The target is PTS glucose transporter subunit IIA from Chloroflexota.

Target sequence: MSAPVTILAPFAGRVVAFADLPDPVFAQGIMGDGVALDPEAVANVTALAPCDGSVAKVFPGGHGIAIESSAGPILLHLGLDTVALKGVGLKALVGDGDQIAAGQPLVELAASSIRAGGTSLLTPIVAIGGQRVEHLATAGTQVRAGDPLMVVHPA

Starting minibinder: SRRFRRQLQKVLDQVKKVFGDEVADYIDNEDFDTLIEFLDENPGRINSRLREVAKLLAKEYQRIRANQ

Here is the predicted structure of the unmutated complex.
């Protein structure tokens, strides 16, 4: 049975509207609506589960986690070009099929090393199944891990 | 759900734009098992996030249909 889900910040950072992302695949809504988060400039980031659900897929290298939630599929995409890292600086703590709870550690990121290599950690969180998104957090504001960002309503 | 199907088609249109006739019949006939296999065999020819999302949505569609 489907139900809306509140998406929580996976780490502390600044809220960025999708329209302001420098990546057109996300900014133009090709993959769905959502919100992005630019993590704090700290040495290491642990990305926490933004909602309850199950892991539908850990992308090769750990830069993306697709979650099956009560409101359908959600993609946590850590950074914009982090696929090019081929897992360097990323450590997935979960695998395909795992049950996860909001706030559970999902990925450890060597954030200062990744940034020093020139790769953005700007993180889209995307409702990829055609769901309607109700935005809660205001673009440009700072949030802490666990702060509500948006509600995703089932498609 | 109409919204899910619309989103699925939007993603599959991008896949068709990249691969053209190589996948058009798989997409048009909803042969998603073959489409997923094709995508797995051609990882370097398409944006990796588009490939993974296309596979996820195709699998979700099959799951929804199997439960009806």
């Amino acid at each position: 049975m489907s139900a809306p889900v509140t998406i929580l910040a996976p780490f502390a950072g600044r809220v960025v509207a999708f329209a302001d992302l420098p990546d057109p695949v996300f900014a133009q809504g090709i993959m769905g609506d959502g919100v992005a988060l630019d993590p704090e400039a700290v040495a290491n980031v642990t990305a926490l589960a933004p909602c309850d659900g199950s892991v539908a897929k850990v992308f090769p290298g750990g830069h993306g986690i697709a979650i099956e939630s009560s409101a359908g599929p959600i993609l946590l995409h850590l950074g914009l070009d982090t696929v090019a890292l081929k897992g360097v600086g990323l450590k997935a703590l979960v695998g395909d099929g795992d049950q996860i709870a909001a706030g559970q550690p999902l990925v450890e990121l060597a954030a200062s090393s990744i940034r020093a290599g020139g790769t953005s950690l700007l993180t889209p969180i995307v409702a990829i199944g055609g769901q309607r998104v109700e935005h809660l957090a205001t673009a440009g504001t700072q949030v802490r891990a666990g702060d509500p960002l948006m509600v995703v309503h089932p498609a | 759900s109409r919204r899910f199907r619309r989103q699925l088609q939007k993603v599959l249109d991008q896949v068709k734009k990249v691969f053209g006739d190589e996948v058009a019949d798989y997409i048009d006939n909803e042969d998603f098992d073959t489409l997923i296999e094709f995508l797995d065999e051609n990882p370097g020819r398409i944006n990796s996030r588009l490939r993974e999302v296309a596979k996820l949505l195709a699998k979700e569609y099959q799951r929804i249909r199997a439960n009806q």

Every structure here is predicted, and every binding outcome is inferred from those predictions rather than measured.

Round 1 swaps V53M and L57F into the binder's fourth helix, and predicted affinity falls sharply. In the starting design, V53 rests against target M31 and I128, while L57 grazes target P73, I128 and G129. The variant cannot be placed reliably on the target. Both new side chains are bulkier and may crowd this patch, but their effects cannot be separated.

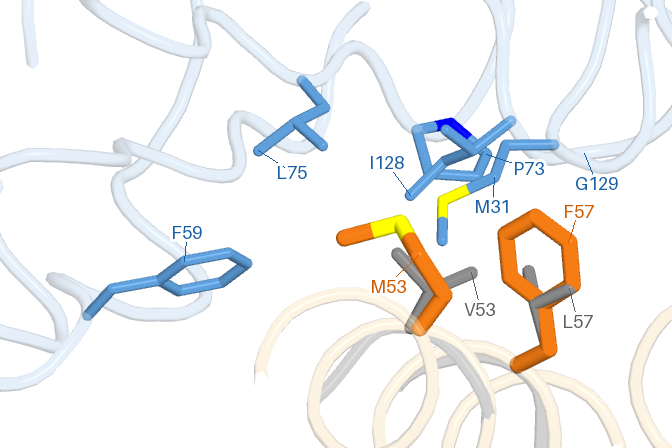
V53M and L57F overlaid on the earlier pose near target M31 and I128, with old side chains gray, new ones orange and target residues blue. Dashes in these pictures mark polar contacts in a single prediction; only those that persist from model to model count as bonds in the text.

Round 2 makes R3I and K10V in the first helix and scores far below the incumbent, still the starting design. Binder R3 hydrogen-bonds to the backbone of target G130, and binder K10 to that of target G29. Neither branched hydrocarbon replacement can donate such a bond, a possible reason why no convincing complex emerges.

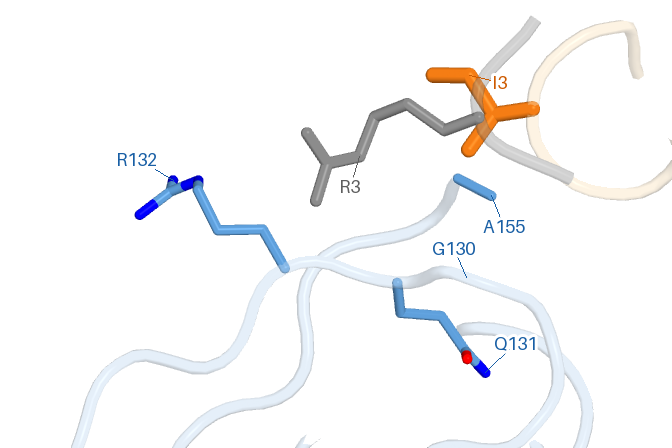
R3I beside target G130, R132 and A155.

Round 3 tries R3L alone, which is predicted to be harmless but no improvement, so the incumbent stays. Leucine keeps the contact with target A155 while giving up target R132 and the G130 hydrogen bond. Binder K10 also slips off target I30. The arginine's polar tip therefore appears dispensable.

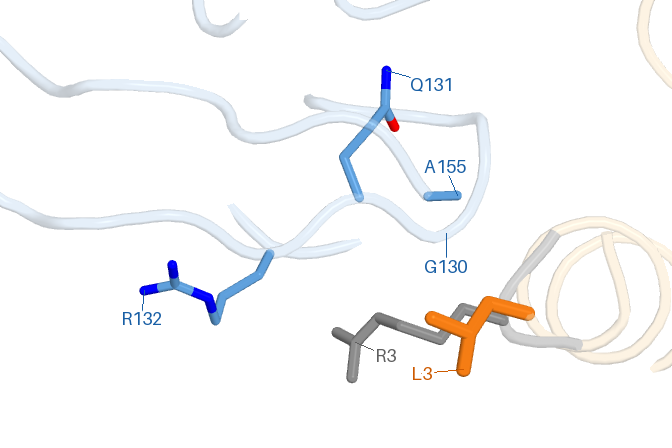
R3L beside target G130, R132 and A155.

Round 4 combines R3L with K10R and scores about level with the incumbent, which is retained. Binder L3 again touches target A155. R10 preserves the hydrogen bond to the target's G29 backbone, though not the I30 contact, suggesting that another long donor can stand in for lysine. Binder R49 gains a salt bridge to target D81 without evident net benefit.

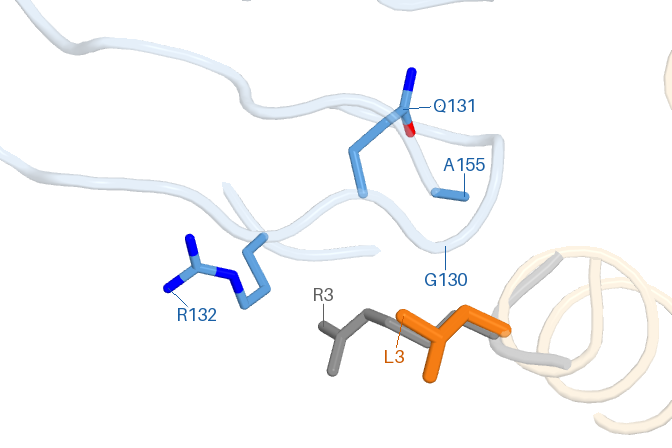
The R3L swap of this pair, with target G130, R132 and A155.

Round 5 tests L57M, yielding a much poorer predicted binder. Leucine lightly brushes target P73, I128 and G129, whereas methionine brushes only I128. Elsewhere, binder R3 and Q7 lose their hydrogen bonds to the backbones of target G130 and M31 respectively, although new packing appears at target M31 and V25. Since L57 touches so little, its role may be to hold the binder's helices in position.

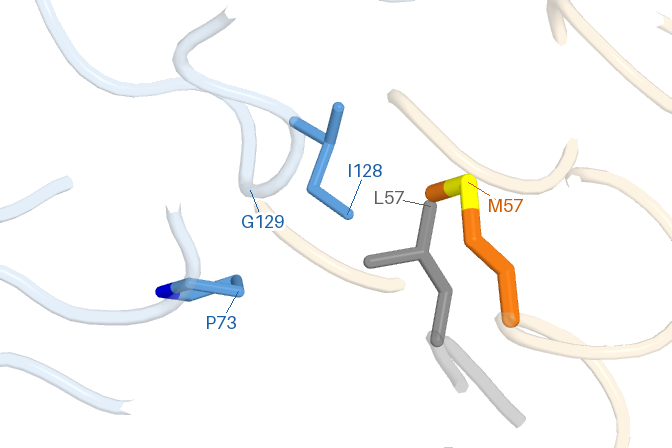
L57M near target P73, I128 and G129.

In round 6, Q7M is predicted to diminish binding greatly. Binder Q7, on the first helix, hydrogen-bonds to the backbone of target I30 and M31 and lies against G129 and G130. Methionine keeps the glycine contacts and packs against target M31 and G32, but the hydrogen bonds vanish, and binder K10 lets go of target G29 and I30. Nonpolar packing seems a poor substitute for an amide that pairs with exposed backbone.

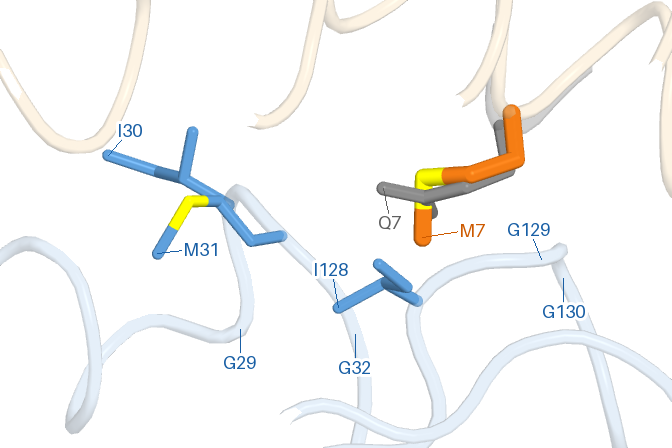
Q7M among target I30, M31, G32, G129 and G130.

Round 7 pairs E52R with L57W, and predicted affinity falls steeply. In the incumbent, binder E52 on the fourth helix leans on target F59, but the variant has no dependable placement to compare. Either the charge reversal or the large indole could be responsible, though round 5 already shows that binder position 57 is sensitive.

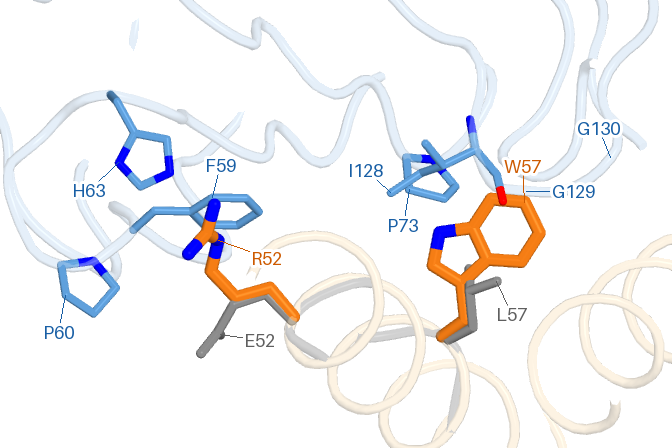
L57W and E52R overlaid on the earlier pose, near target F59, P73 and I128.

Round 8 introduces F4Y and L57K, together predicted to be very harmful. Binder F4 sits against target G129, which L57 also skims. The swaps bring a hydroxyl and a positive charge to previously nonpolar positions, and the binding mode becomes uncertain. Burying those groups could be costly, but neither swap is tested alone.

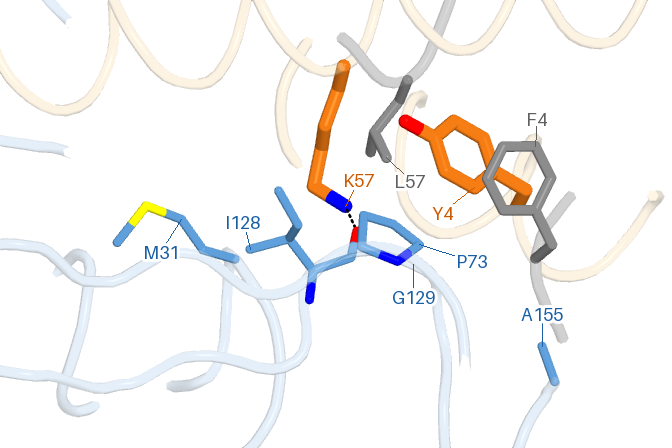
L57K and F4Y with target M31, P73, I128 and G129.

Round 9 makes L50I in the fourth helix, and predicted affinity rises. Leucine packs against target M31, whereas isoleucine only just reaches it, and binder R3 loses its contact with target R132. These changes do not explain the gain. L50I is carried forward in the new incumbent.

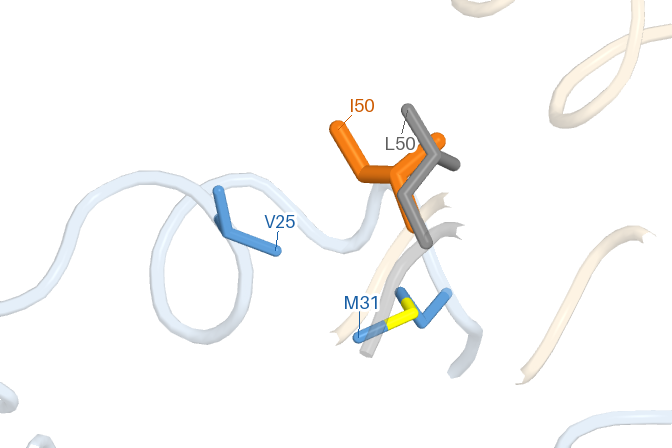
L50I beside target V25 and M31.

Round 10 adds R3F and L57M and scores far below that incumbent. Phenylalanine cannot reproduce the hydrogen bond from binder R3 to target G130, and the predicted complex is too uncertain to show what replaces it. L57M, beside target I128, is the likelier culprit given round 5, although a cost from the aromatic ring is not excluded.

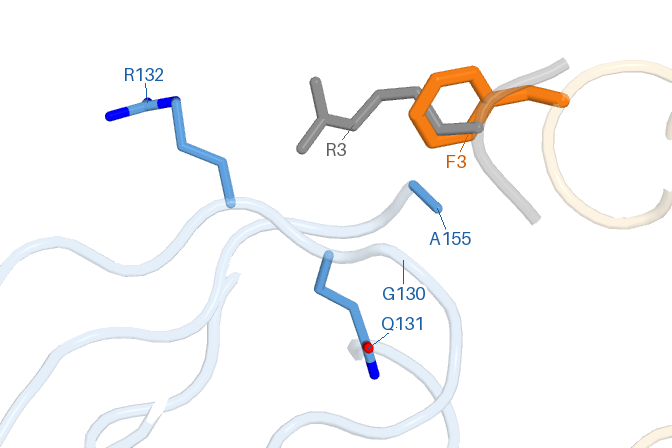
R3F overlaid on the earlier pose, near target G130, R132 and A155.

Round 11 brings N47H and L56I, giving a better predicted binder. In a binder loop, N47 grazes target V25, while H47 has no consistent partner. On the fourth helix, L56 packs against target K57 and A66, while I56 touches these only lightly, along with P73 and I128. Nearby, binder S48 gains a hydrogen bond to target H63 and binder E52 meets target K57, while binder R49 releases target H77 and L80. The benefit may lie in this rearrangement, and neither swap can claim it alone. Both join the incumbent.

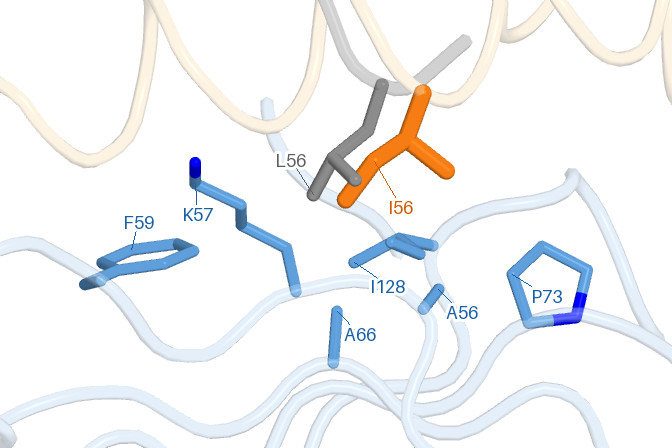
L56I among target K57, A66, P73 and I128.

Round 12 tries Q7E with E60R, and the pair is predicted to diminish binding severely. Binder E60 on the fourth helix lies near the like-charged target E68, and arginine turns this into a salt bridge while also touching target P73. Binder E7, however, loses glutamine's hydrogen bond to the target's I30 backbone and its contact with G129. Whatever the salt bridge contributes, it does not rescue the pair.

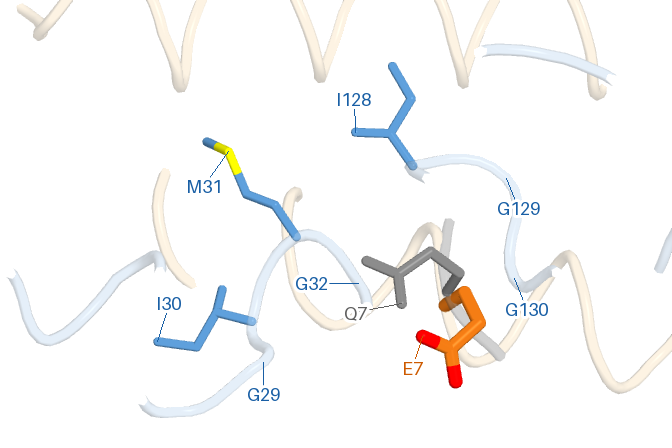
Q7E near target I30, M31, G129 and G130.

Round 13 couples Q7E with the reversion I50L, and predicted affinity falls a long way. In the incumbent, Q7 bonds to the backbone of target I30 and I50 skims target M31. The variant has no trustworthy arrangement on the target, so contacts cannot apportion the loss.

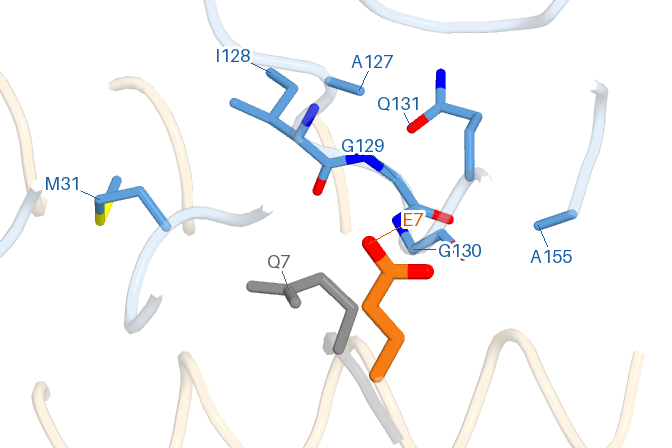
Q7E overlaid on the earlier pose, with target M31, G129 and G130.

Round 14 isolates I50L, and predicted affinity is essentially unchanged. Leucine restores fuller contact with target M31. Either isomer evidently serves in this background, so the advantage in round 9 may depend on context, and the loss in round 13 points toward Q7E. The incumbent keeps I50.

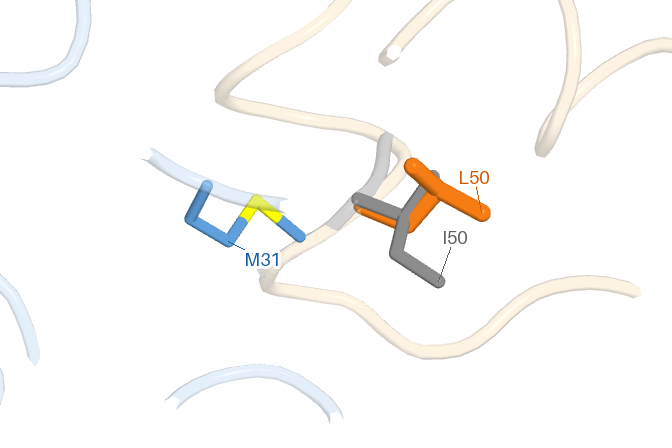
I50L next to target M31.

Round 15 combines Q7E and D13N, producing a far poorer predicted binder. Position 13 on the binder's first helix makes no lasting target contact as either residue. Binder E7 still lies against target G129 and G130 but lacks the I30 hydrogen bond. Renewed contacts from binder K10 to target G29 and I30 do not compensate.

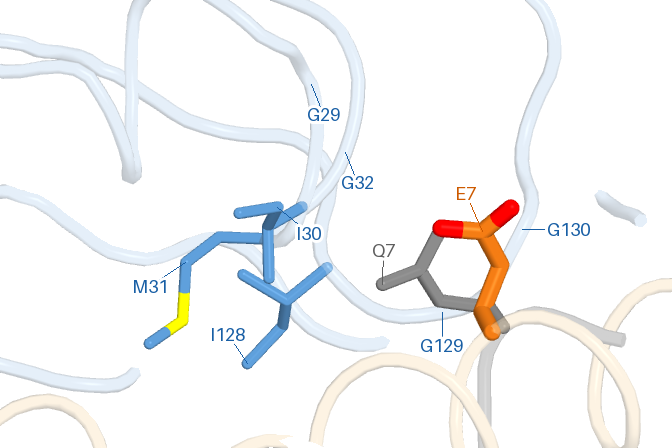
The Q7E swap of this pair, with target G29, I30, G129 and G130.

In round 16, Q7E by itself scores far below the incumbent. Packing against target G129 and G130 survives, but the bond to the I30 backbone disappears again, and binder R3 leaves target R132. Glutamate has nearly glutamine's shape, yet it is charged and has no amide hydrogens to offer a backbone carbonyl. Methionine is no donor either, so a missing donor would account for both replacements at position 7.

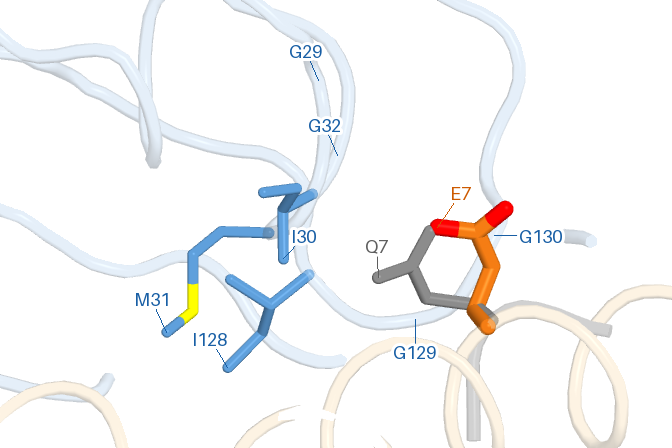
Q7E alone among target I30, M31, G129 and G130.

Round 17 introduces Q14Y and R49A, which together are predicted to boost binding. On the first helix, Q14 touches target I30, and tyrosine extends that contact to target V25. On the fourth, R49 forms a salt bridge with target D23 and lies against V25 and F26, whereas alanine sits against target M31. Binder K10 regains target G29 and I30, while binder S48 and E52 lose target H63 and K57 respectively. Closer nonpolar coverage may outweigh the lost salt bridge, but the credit belongs to the pair, and both swaps are kept.

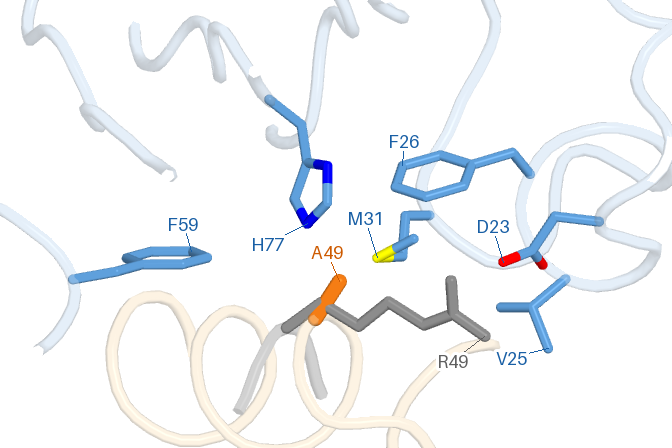
R49A with target D23, V25, F26 and M31.

The best design overall comes from round 17. It carries Q14Y, N47H, R49A, L50I and L56I, scores far above the start and has a confidently predicted interface.

Final sequence: SRRFRRQLQKVLDYVKKVFGDEVADYIDNEDFDTLIEFLDENPGRIHSAIREVAKILAKEYQRIRANQ

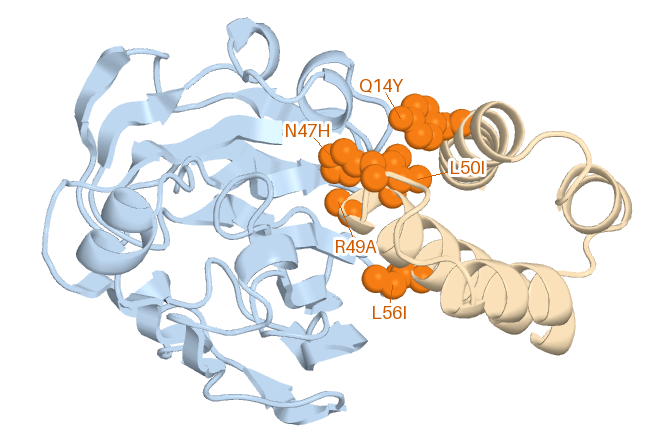
The whole final complex, with the target pale blue, the binder pale orange and side chains that differ from the start as orange spheres.

The predictions favor a binder that pairs with the target's exposed backbone and covers the nonpolar side chains beside it. The clearest polar preference is glutamine at binder position 7, whose amide bonds to target I30 and M31. A long donor, lysine or arginine, suits position 10 opposite target G29, while position 3 accepts leucine as well as arginine.

Over target V25, I30, M31 and I128, the favored binder places an aromatic Y14, a small A49 and aliphatic I50 and V53, with leucine also acceptable at 50. In the final model, binder H47 hydrogen-bonds to target D23 and rests against V25 and F26, the partners R49 formerly held. Binder F4, S48 and E52 meet target G129, V83 and F59 respectively, though their individual value is untested.

Above all, the predictions argue against replacing binder Q7 with a side chain that cannot donate a hydrogen bond, and against disturbing binder L57, since every variant altering it scores far lower despite its slight target contact. They also give little reason to chase salt bridges: the variants that gain one do not improve, and the best design gives one up.